# Designing a minibinder against a MarR family regulator

The target is a MarR family transcriptional regulator from Thermotogota.

Target sequence: MKQPFERILREICFMVKVEGRKVLRDFGITPAQFDILQKIYFEGPKRPGELSVLLGVAKSTVTGLVKRLEADGYLTRTPDPADRRAYFLVITRKGEEVIEKVIERRENFIEKITSDLGKEKSSKILDYLKELKGVMERNFSKQ

Starting binder: SMSLKSQKNWFESLKRQIPRPGKKAKRLFKKAERLLKKAEKDPSYLKESFKVLVGLYKIAKAQ

In silico complex, binder last:
């Protein structure tokens, strides 16, 4: 149980992640820049200091990554309505399209894999994955 | 300005960050939801909905 289960799951997750990120070369976006876009896409606008904490990097590193993303049109700044000296980093439509293309590539990859496995096996695996996810969520929330 | 799609994502994220909202947060969630629905037909509502979401963001950060 210990070795094959954890190892197989880790390898599957890695392959899905790597496959989706192959499209980043087409956008000229580094993995670090993509991590910023993804955080803002799924969690909403961020202040630069928030990104520094979430990514575990210095504020100066975040500033450099954000300047390139902003210059390339993936992010924009929006003033805080209550504090004109503060601003939020907001994803643009162009930035949203990057995230959506990564998701689309992951979905297409998985569709090819499930097609190769066949409907019966794919359906059984999906059912067990849903069960596994449920058990994990219950144990994760007990922390 | 922040798109409708992005504001909807932010709205959902803020709901997860404030699982037990007080009276003020509940009113702001209701207001944001109404404004986002209106913005589906009239994007001019996105400016006001953004302000409401910032208010919710500040409540989430203060918890």
């Amino acid at each position: 149980m210990k070795q094959p289960f954890e190892r197989i799951l880790r390898e599957i997750c890695f392959m899905v992640k790597v496959e989706g990120r192959k499209v980043l070369r087409d956008f000229g976006i580094t993995p670090a820049q993509f991590d910023i876009l993804q955080k803002i896409y799924f969690e909403g606008p961020k202040r630069p200091g928030e990104l520094s904490v979430l990514l575990g990097v210095a504020k100066s590193t975040v500033t450099g990554l954000v300047k390139r993303l902003e210059a390339d049109g993936y992010l924009t700044r929006t003033p805080d309505p209550a504090d004109r000296r503060a601003y939020f980093l907001v994803i643009t439509r162009k930035g949203e399209e990057v995230i959506e293309k990564v998701i689309e590539r992951r979905e297409n990859f998985i569709e090819k894999i499930t097609s190769d496995l066949g409907k019966e096996k794919s359906s059984k695996i999906l059912d067990y994955l849903k069960e596994l996810k449920g058990v994990m969520e219950r144990n994760f929330s007990k922390q | 300005s922040m798109s409708l799609k992005s504001q909807k994502n932010w709205f959902e994220s803020l709901k997860r960050q404030i699982p037990r909202p007080g009276k003020k947060a509940k009113r702001l969630f209701k207001k944001a939801e109404r404004l986002l629905k209106k913005a589906e037909k009239d994007p001019s509502y996105l400016k006001e909905s953004f302000k409401v979401l910032v208010g919710l963001y500040k409540i989430a950060k203060a918890q």

All structures and binding effects described here are computed predictions, not measurements.

## Along the binder's third helix

Round 1. The binder's Lys58 forms a salt bridge with the target's Asp80 but sits near the target's positively charged Arg47. What does Lys58Tyr do?

Prediction: binding is stronger, and this design becomes the reference, the best so far, on which new replacements are made. The tyrosine hydrogen-bonds to both residues and rests against the target's Asp80 and Ala82. Removing the charge repulsion while adding contact probably explains the gain.

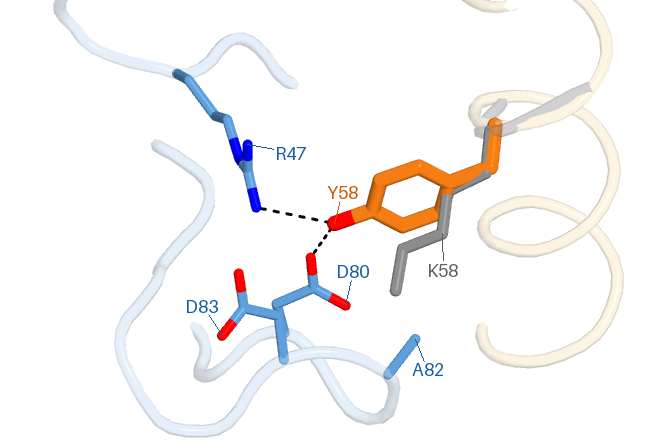
Lys58Tyr beside the target's Arg47, Asp80, Ala82 and Asp83, with the old side chain gray, the new one orange and target residues blue. Each close-up shows one of several predicted models, with close polar atoms joined by dashes; only those that persist from model to model count as bonds in the text.

Round 2. The binder's Lys51 leans on the target's Pro81. How does Lys51Phe compare?

Prediction: the modelled interaction is about the same, so lysine stays. Phenylalanine meets the same proline, apparently offering little beyond lysine's carbon chain.

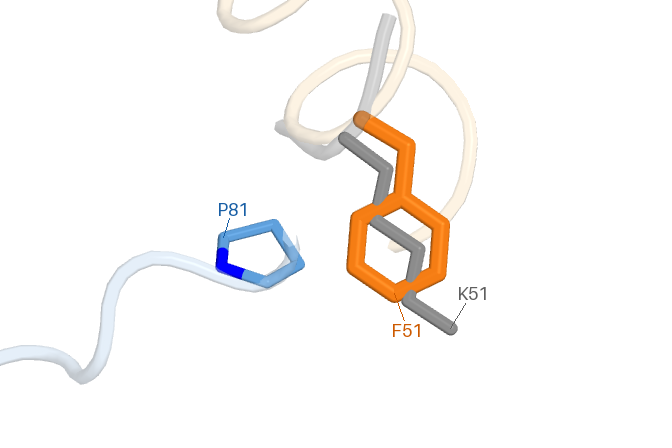
Lys51Phe with the target's Pro81.

Round 3. The binder's Tyr57 lies against the target's Glu50 and Phe88 and hydrogen-bonds to Glu50. What follows from Tyr57Trp?

Prediction: the effect is neutral, and tyrosine remains. Tryptophan touches both residues and reaches the target's Arg47, but lacks the hydrogen bond. The gain and loss may cancel.

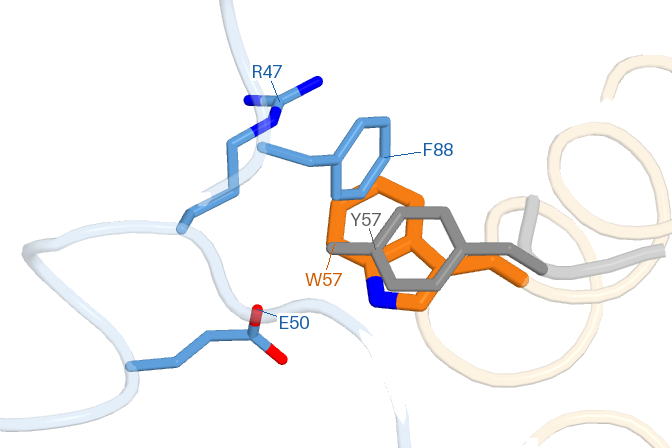
Tyr57Trp with the target's Arg47, Glu50 and Phe88.

## The edge of the first helix

Round 4. The binder's Arg16 only grazes the target's Phe42. Does Arg16Gln matter?

Prediction: binding is essentially unchanged, and arginine stays. Glutamine makes no lasting contact, suggesting that this position contributes little.

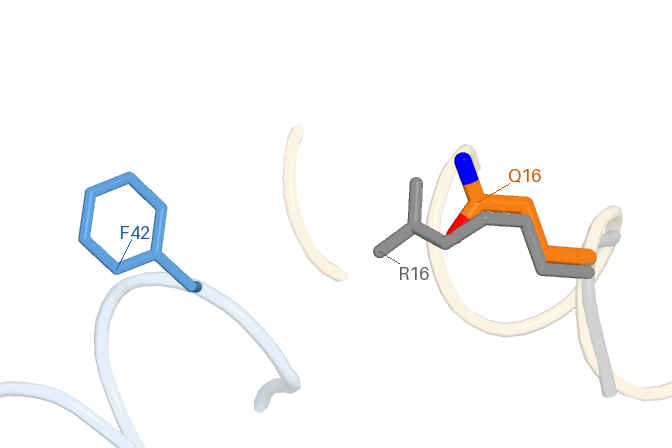
Arg16Gln near the target's Phe42.

## Around the target's Asp80 and Phe88

Round 5. The binder's Tyr58 links the target's Arg47 and Asp80 and touches Ala82. What about Tyr58Arg?

Prediction: the modelled interaction gets weaker, so tyrosine is retained. Arginine makes a salt bridge with Asp80 but loses the other contacts. As with lysine, a positive charge seems less suited to this mixed-charge site than a neutral, hydrogen-bonding ring.

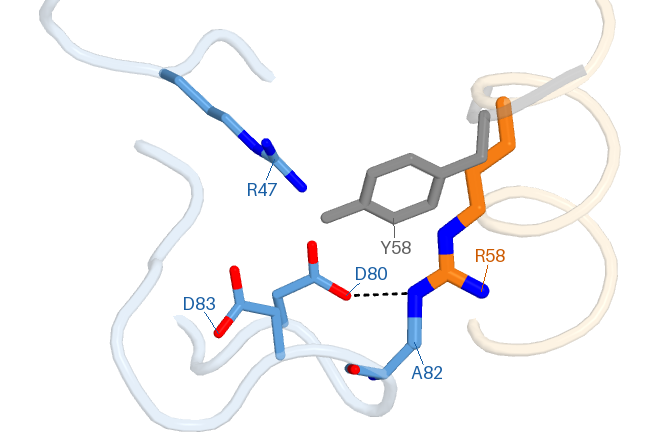
Tyr58Arg among the target's Arg47, Asp80, Ala82 and Asp83.

Round 6. The binder's Val54 nestles against the target's Pro81 and Phe88. How does Val54Leu fare?

Prediction: there is no real change, and valine stays. Leucine keeps both partners. Elsewhere, the binder's Asn9 gains a contact while its Ser13, Phe50 and Lys51 lose some, so the extra bulk may merely shift the fit.

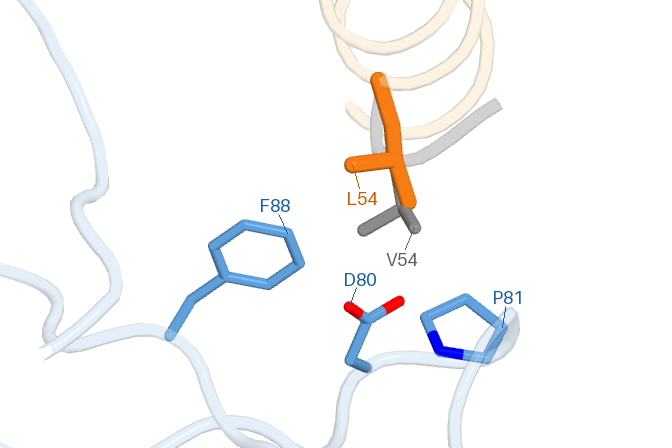
Val54Leu with the target's Asp80, Pro81 and Phe88.

Round 7. Consider again the binder's Tyr57, set against the target's Glu50 and Phe88. What does Tyr57Val do?

Prediction: binding is weaker, and the replacement is dropped. Valine has no steady hold on the target, probably because it is too short.

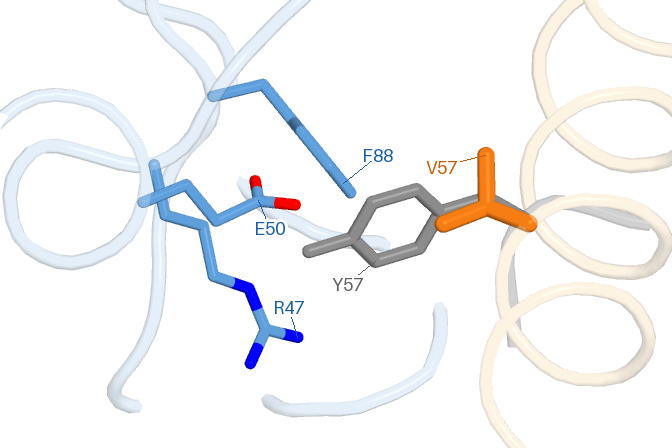
Tyr57Val with the target's Arg47, Glu50 and Phe88.

Round 8. Val54Thr puts a hydroxyl where the binder meets the target's Pro81 and Phe88. What is the effect?

Prediction: binding is about level, and the reference stands. Threonine, shaped much like valine, touches the same residues. The site appears to tolerate modest changes in size or polarity.

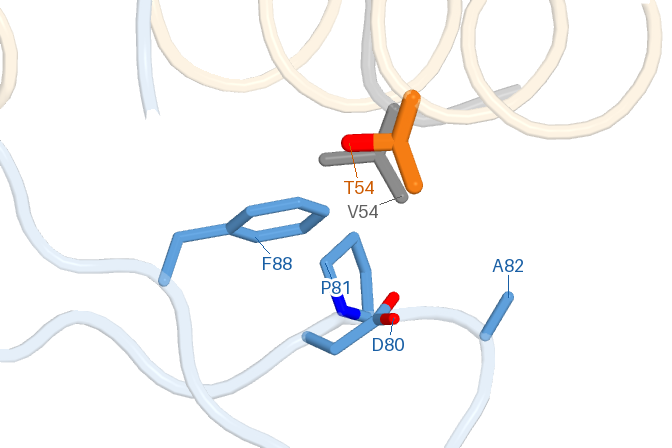
Val54Thr with the target's Asp80, Pro81, Ala82 and Phe88.

Round 9. Tyr57Gln exchanges the binder's ring on the target's Glu50 and Phe88 for a flexible amide. What happens?

Prediction: the effect is negative, so tyrosine stays. Glutamine only brushes the target's Glu43, and the binder's Ser13 loses its hydrogen bond to that residue's backbone. An amide seems a poor substitute for a broad ring.

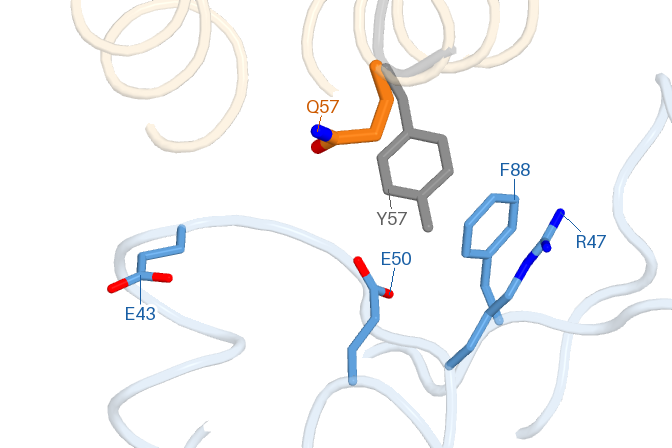
Tyr57Gln with the target's Glu43, Arg47, Glu50 and Phe88.

## Across both contact helices

Round 10. The binder's Ser13 touches the target's Glu43 and hydrogen-bonds to its backbone, while the binder's Lys51 meets the target's Pro81. The binder's Lys61, initially paired with the target's Glu50, has no steady partner in the reference. What do Ser13Asn, Lys51Glu and Lys61Phe do together?

Prediction: binding is weaker, and none is kept. Each position retains its contacts or lack of them, and the binder's Tyr58 gains packing with the target's Arg47. The contacts do not explain the loss, and no single replacement can be blamed.

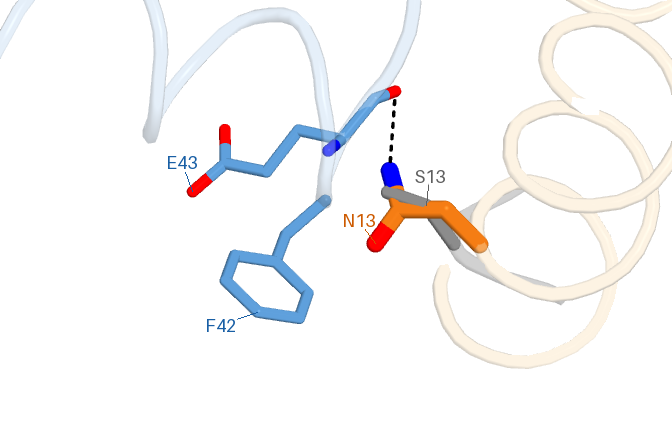
Ser13Asn with the target's Phe42 and Glu43.

Round 11. The binder's Ser3 and Ser6 hydrogen-bond to the target's Glu96, and its Asn9 to the backbone of the target's Tyr41. How do Ser3Asn, Ser6Ile and Asn9Trp fare together?

Prediction: the modelled interaction gets weaker, and all are discarded. Asn3 makes no steady contact, Ile6 meets the target's Pro45 and Val90, and Trp9 meets its Phe42. The lost hydrogen bonds may outweigh these and other new contacts, though the individual effects cannot be separated.

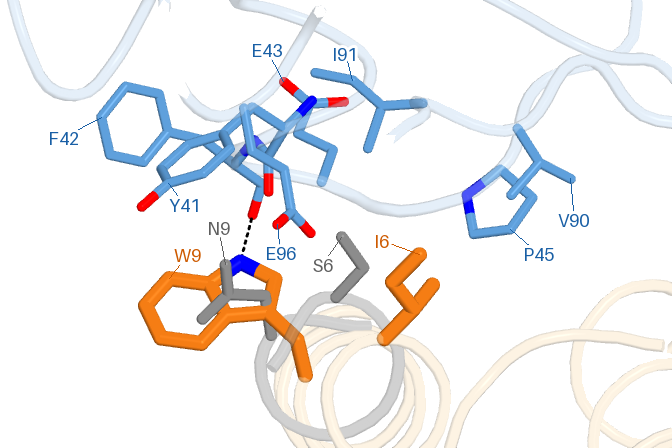
Asn9Trp and Ser6Ile with the target's Tyr41, Phe42, Glu43, Pro45, Val90, Ile91 and Glu96.

Round 12. The binder's Phe50 covers the target's Thr78 and Pro81. What comes of Phe50Thr?

Prediction: the effect is negative, and phenylalanine remains. Threonine loses both contacts, and the binder's Lys51 also leaves Pro81. The large ring probably helps seat this part of the helix.

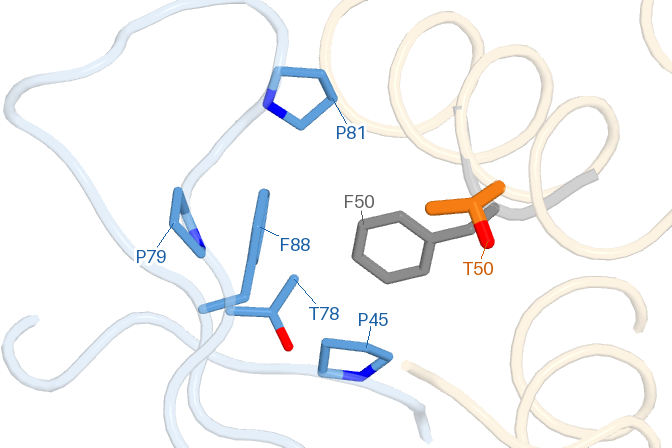
Phe50Thr with the target's Pro45, Thr78, Pro79, Pro81 and Phe88.

Round 13. The binder's Ser6 hydrogen-bonds to the target's Glu96. What does Ser6Val do?

Prediction: binding is stronger, making this the new reference. Valine fits against the target's Ile91 and Glu96, and the binder's Asn9 gains contact with the target's Phe42. Nonpolar contact seems to repay the loss of serine's hydrogen bond, along with the binder's Lys5 salt bridge to the target's Glu100 and its Ser13 hydrogen bond.

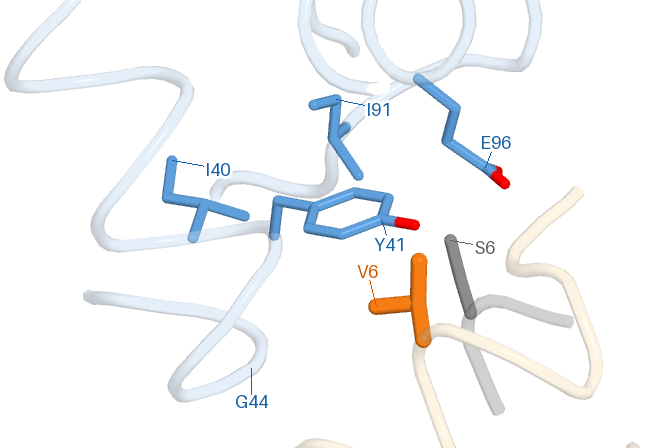
Ser6Val with the target's Ile40, Tyr41, Gly44, Ile91 and Glu96.

Round 14. The binder's Tyr57 still rests on the target's Glu50 and Phe88. How does Tyr57Asn compare?

Prediction: the modelled interaction weakens, so tyrosine stays. Asparagine scarcely reaches Phe88, and new contacts from the binder's Lys5 and Trp10 do not compensate. As with valine and glutamine, the missing ring is the likely cause.

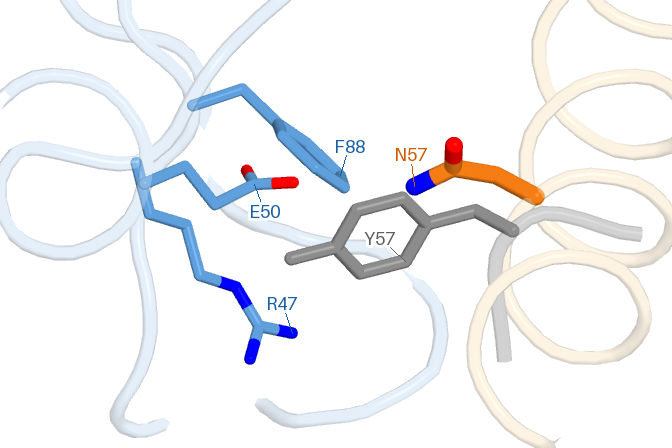
Tyr57Asn with the target's Arg47, Glu50 and Phe88.

Round 15. The binder's Ser13 touches the target's Glu43, its Gly55 has no steady partner, and its Tyr57 engages the target's Glu50 and Phe88. What do Ser13Tyr, Gly55Gln and Tyr57Trp do together?

Prediction: the effect is positive, and all three enter the reference. Tyr13 lies against Glu43. Trp57 touches the target's Arg47, Glu50 and Phe88, this time hydrogen-bonding to Glu50. Gln55 makes no steady contact but may stabilize the helix. Tyr57Trp alone was neutral in an earlier reference, so the credit belongs to the combination.

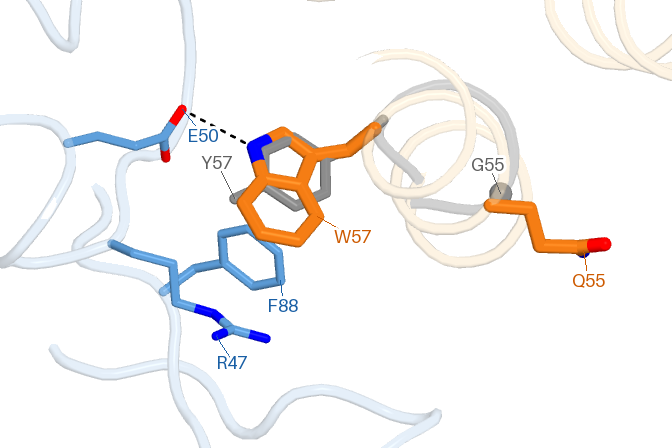
Tyr57Trp and Gly55Gln with the target's Arg47, Glu50 and Phe88.

Round 16. The binder's Asn9 hydrogen-bonds to the backbone of the target's Tyr41 and touches its Phe42. What follows from Asn9Gly?

Prediction: binding is weaker, and asparagine is retained. Glycine loses both contacts. The binder's Ser3 and Val6 also lose their partners, although its Lys5 and Val6 find new ones. Asparagine probably anchors this helix, which glycine may also loosen.

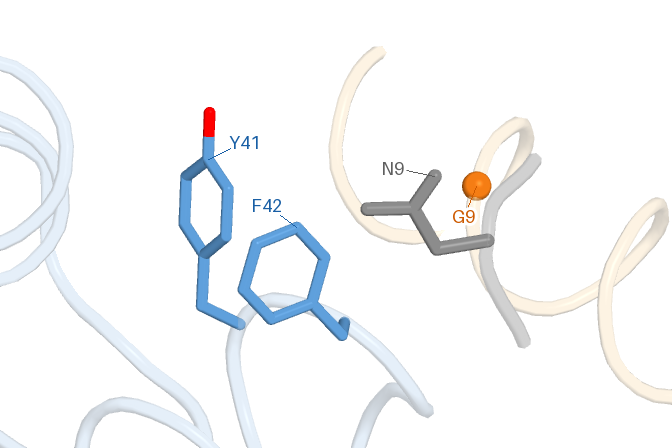
Asn9Gly with the target's Tyr41 and Phe42.

## The whole interface

The best design comes from round 15 and carries Ser6Val, Ser13Tyr, Gly55Gln, Tyr57Trp and Lys58Tyr. Its predicted binding is far stronger than the starting binder's, and its interface is modelled with confidence.

Final binder: SMSLKVQKNWFEYLKRQIPRPGKKAKRLFKKAERLLKKAEKDPSYLKESFKVLVQLWYIAKAQ

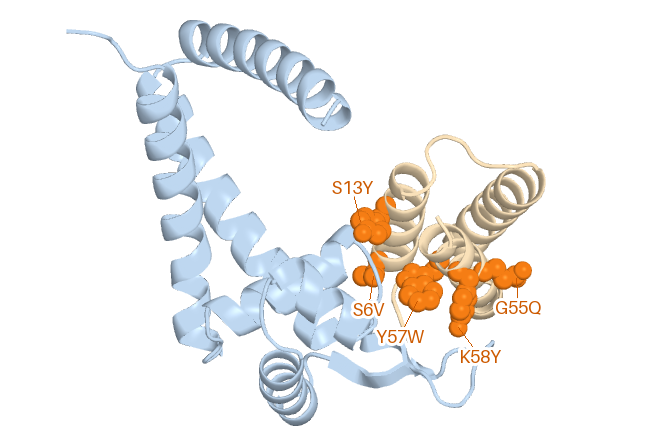
The final complex, with the target pale blue, the binder pale orange and side chains that differ from the start as orange spheres.

On the binder's third helix, the predictions favor aromatic rings: phenylalanine at 50 over the target's Thr78 and Pro81, tryptophan or tyrosine at 57 against its Glu50 and Phe88, and tyrosine at 58 between its Arg47 and Asp80. Binder positions 51 and 54 are more tolerant.

On the first helix, they favor valine at 6 beside the target's Ile91 and asparagine at 9 for the Tyr41 backbone, with Tyr13 supported only in combination. The binder's Met2, Ser3, Lys5 and Trp10 also make contact but are not tested individually. The predictions argue against a positive charge at 58, smaller nonaromatic side chains at 50 or 57, and glycine at 9.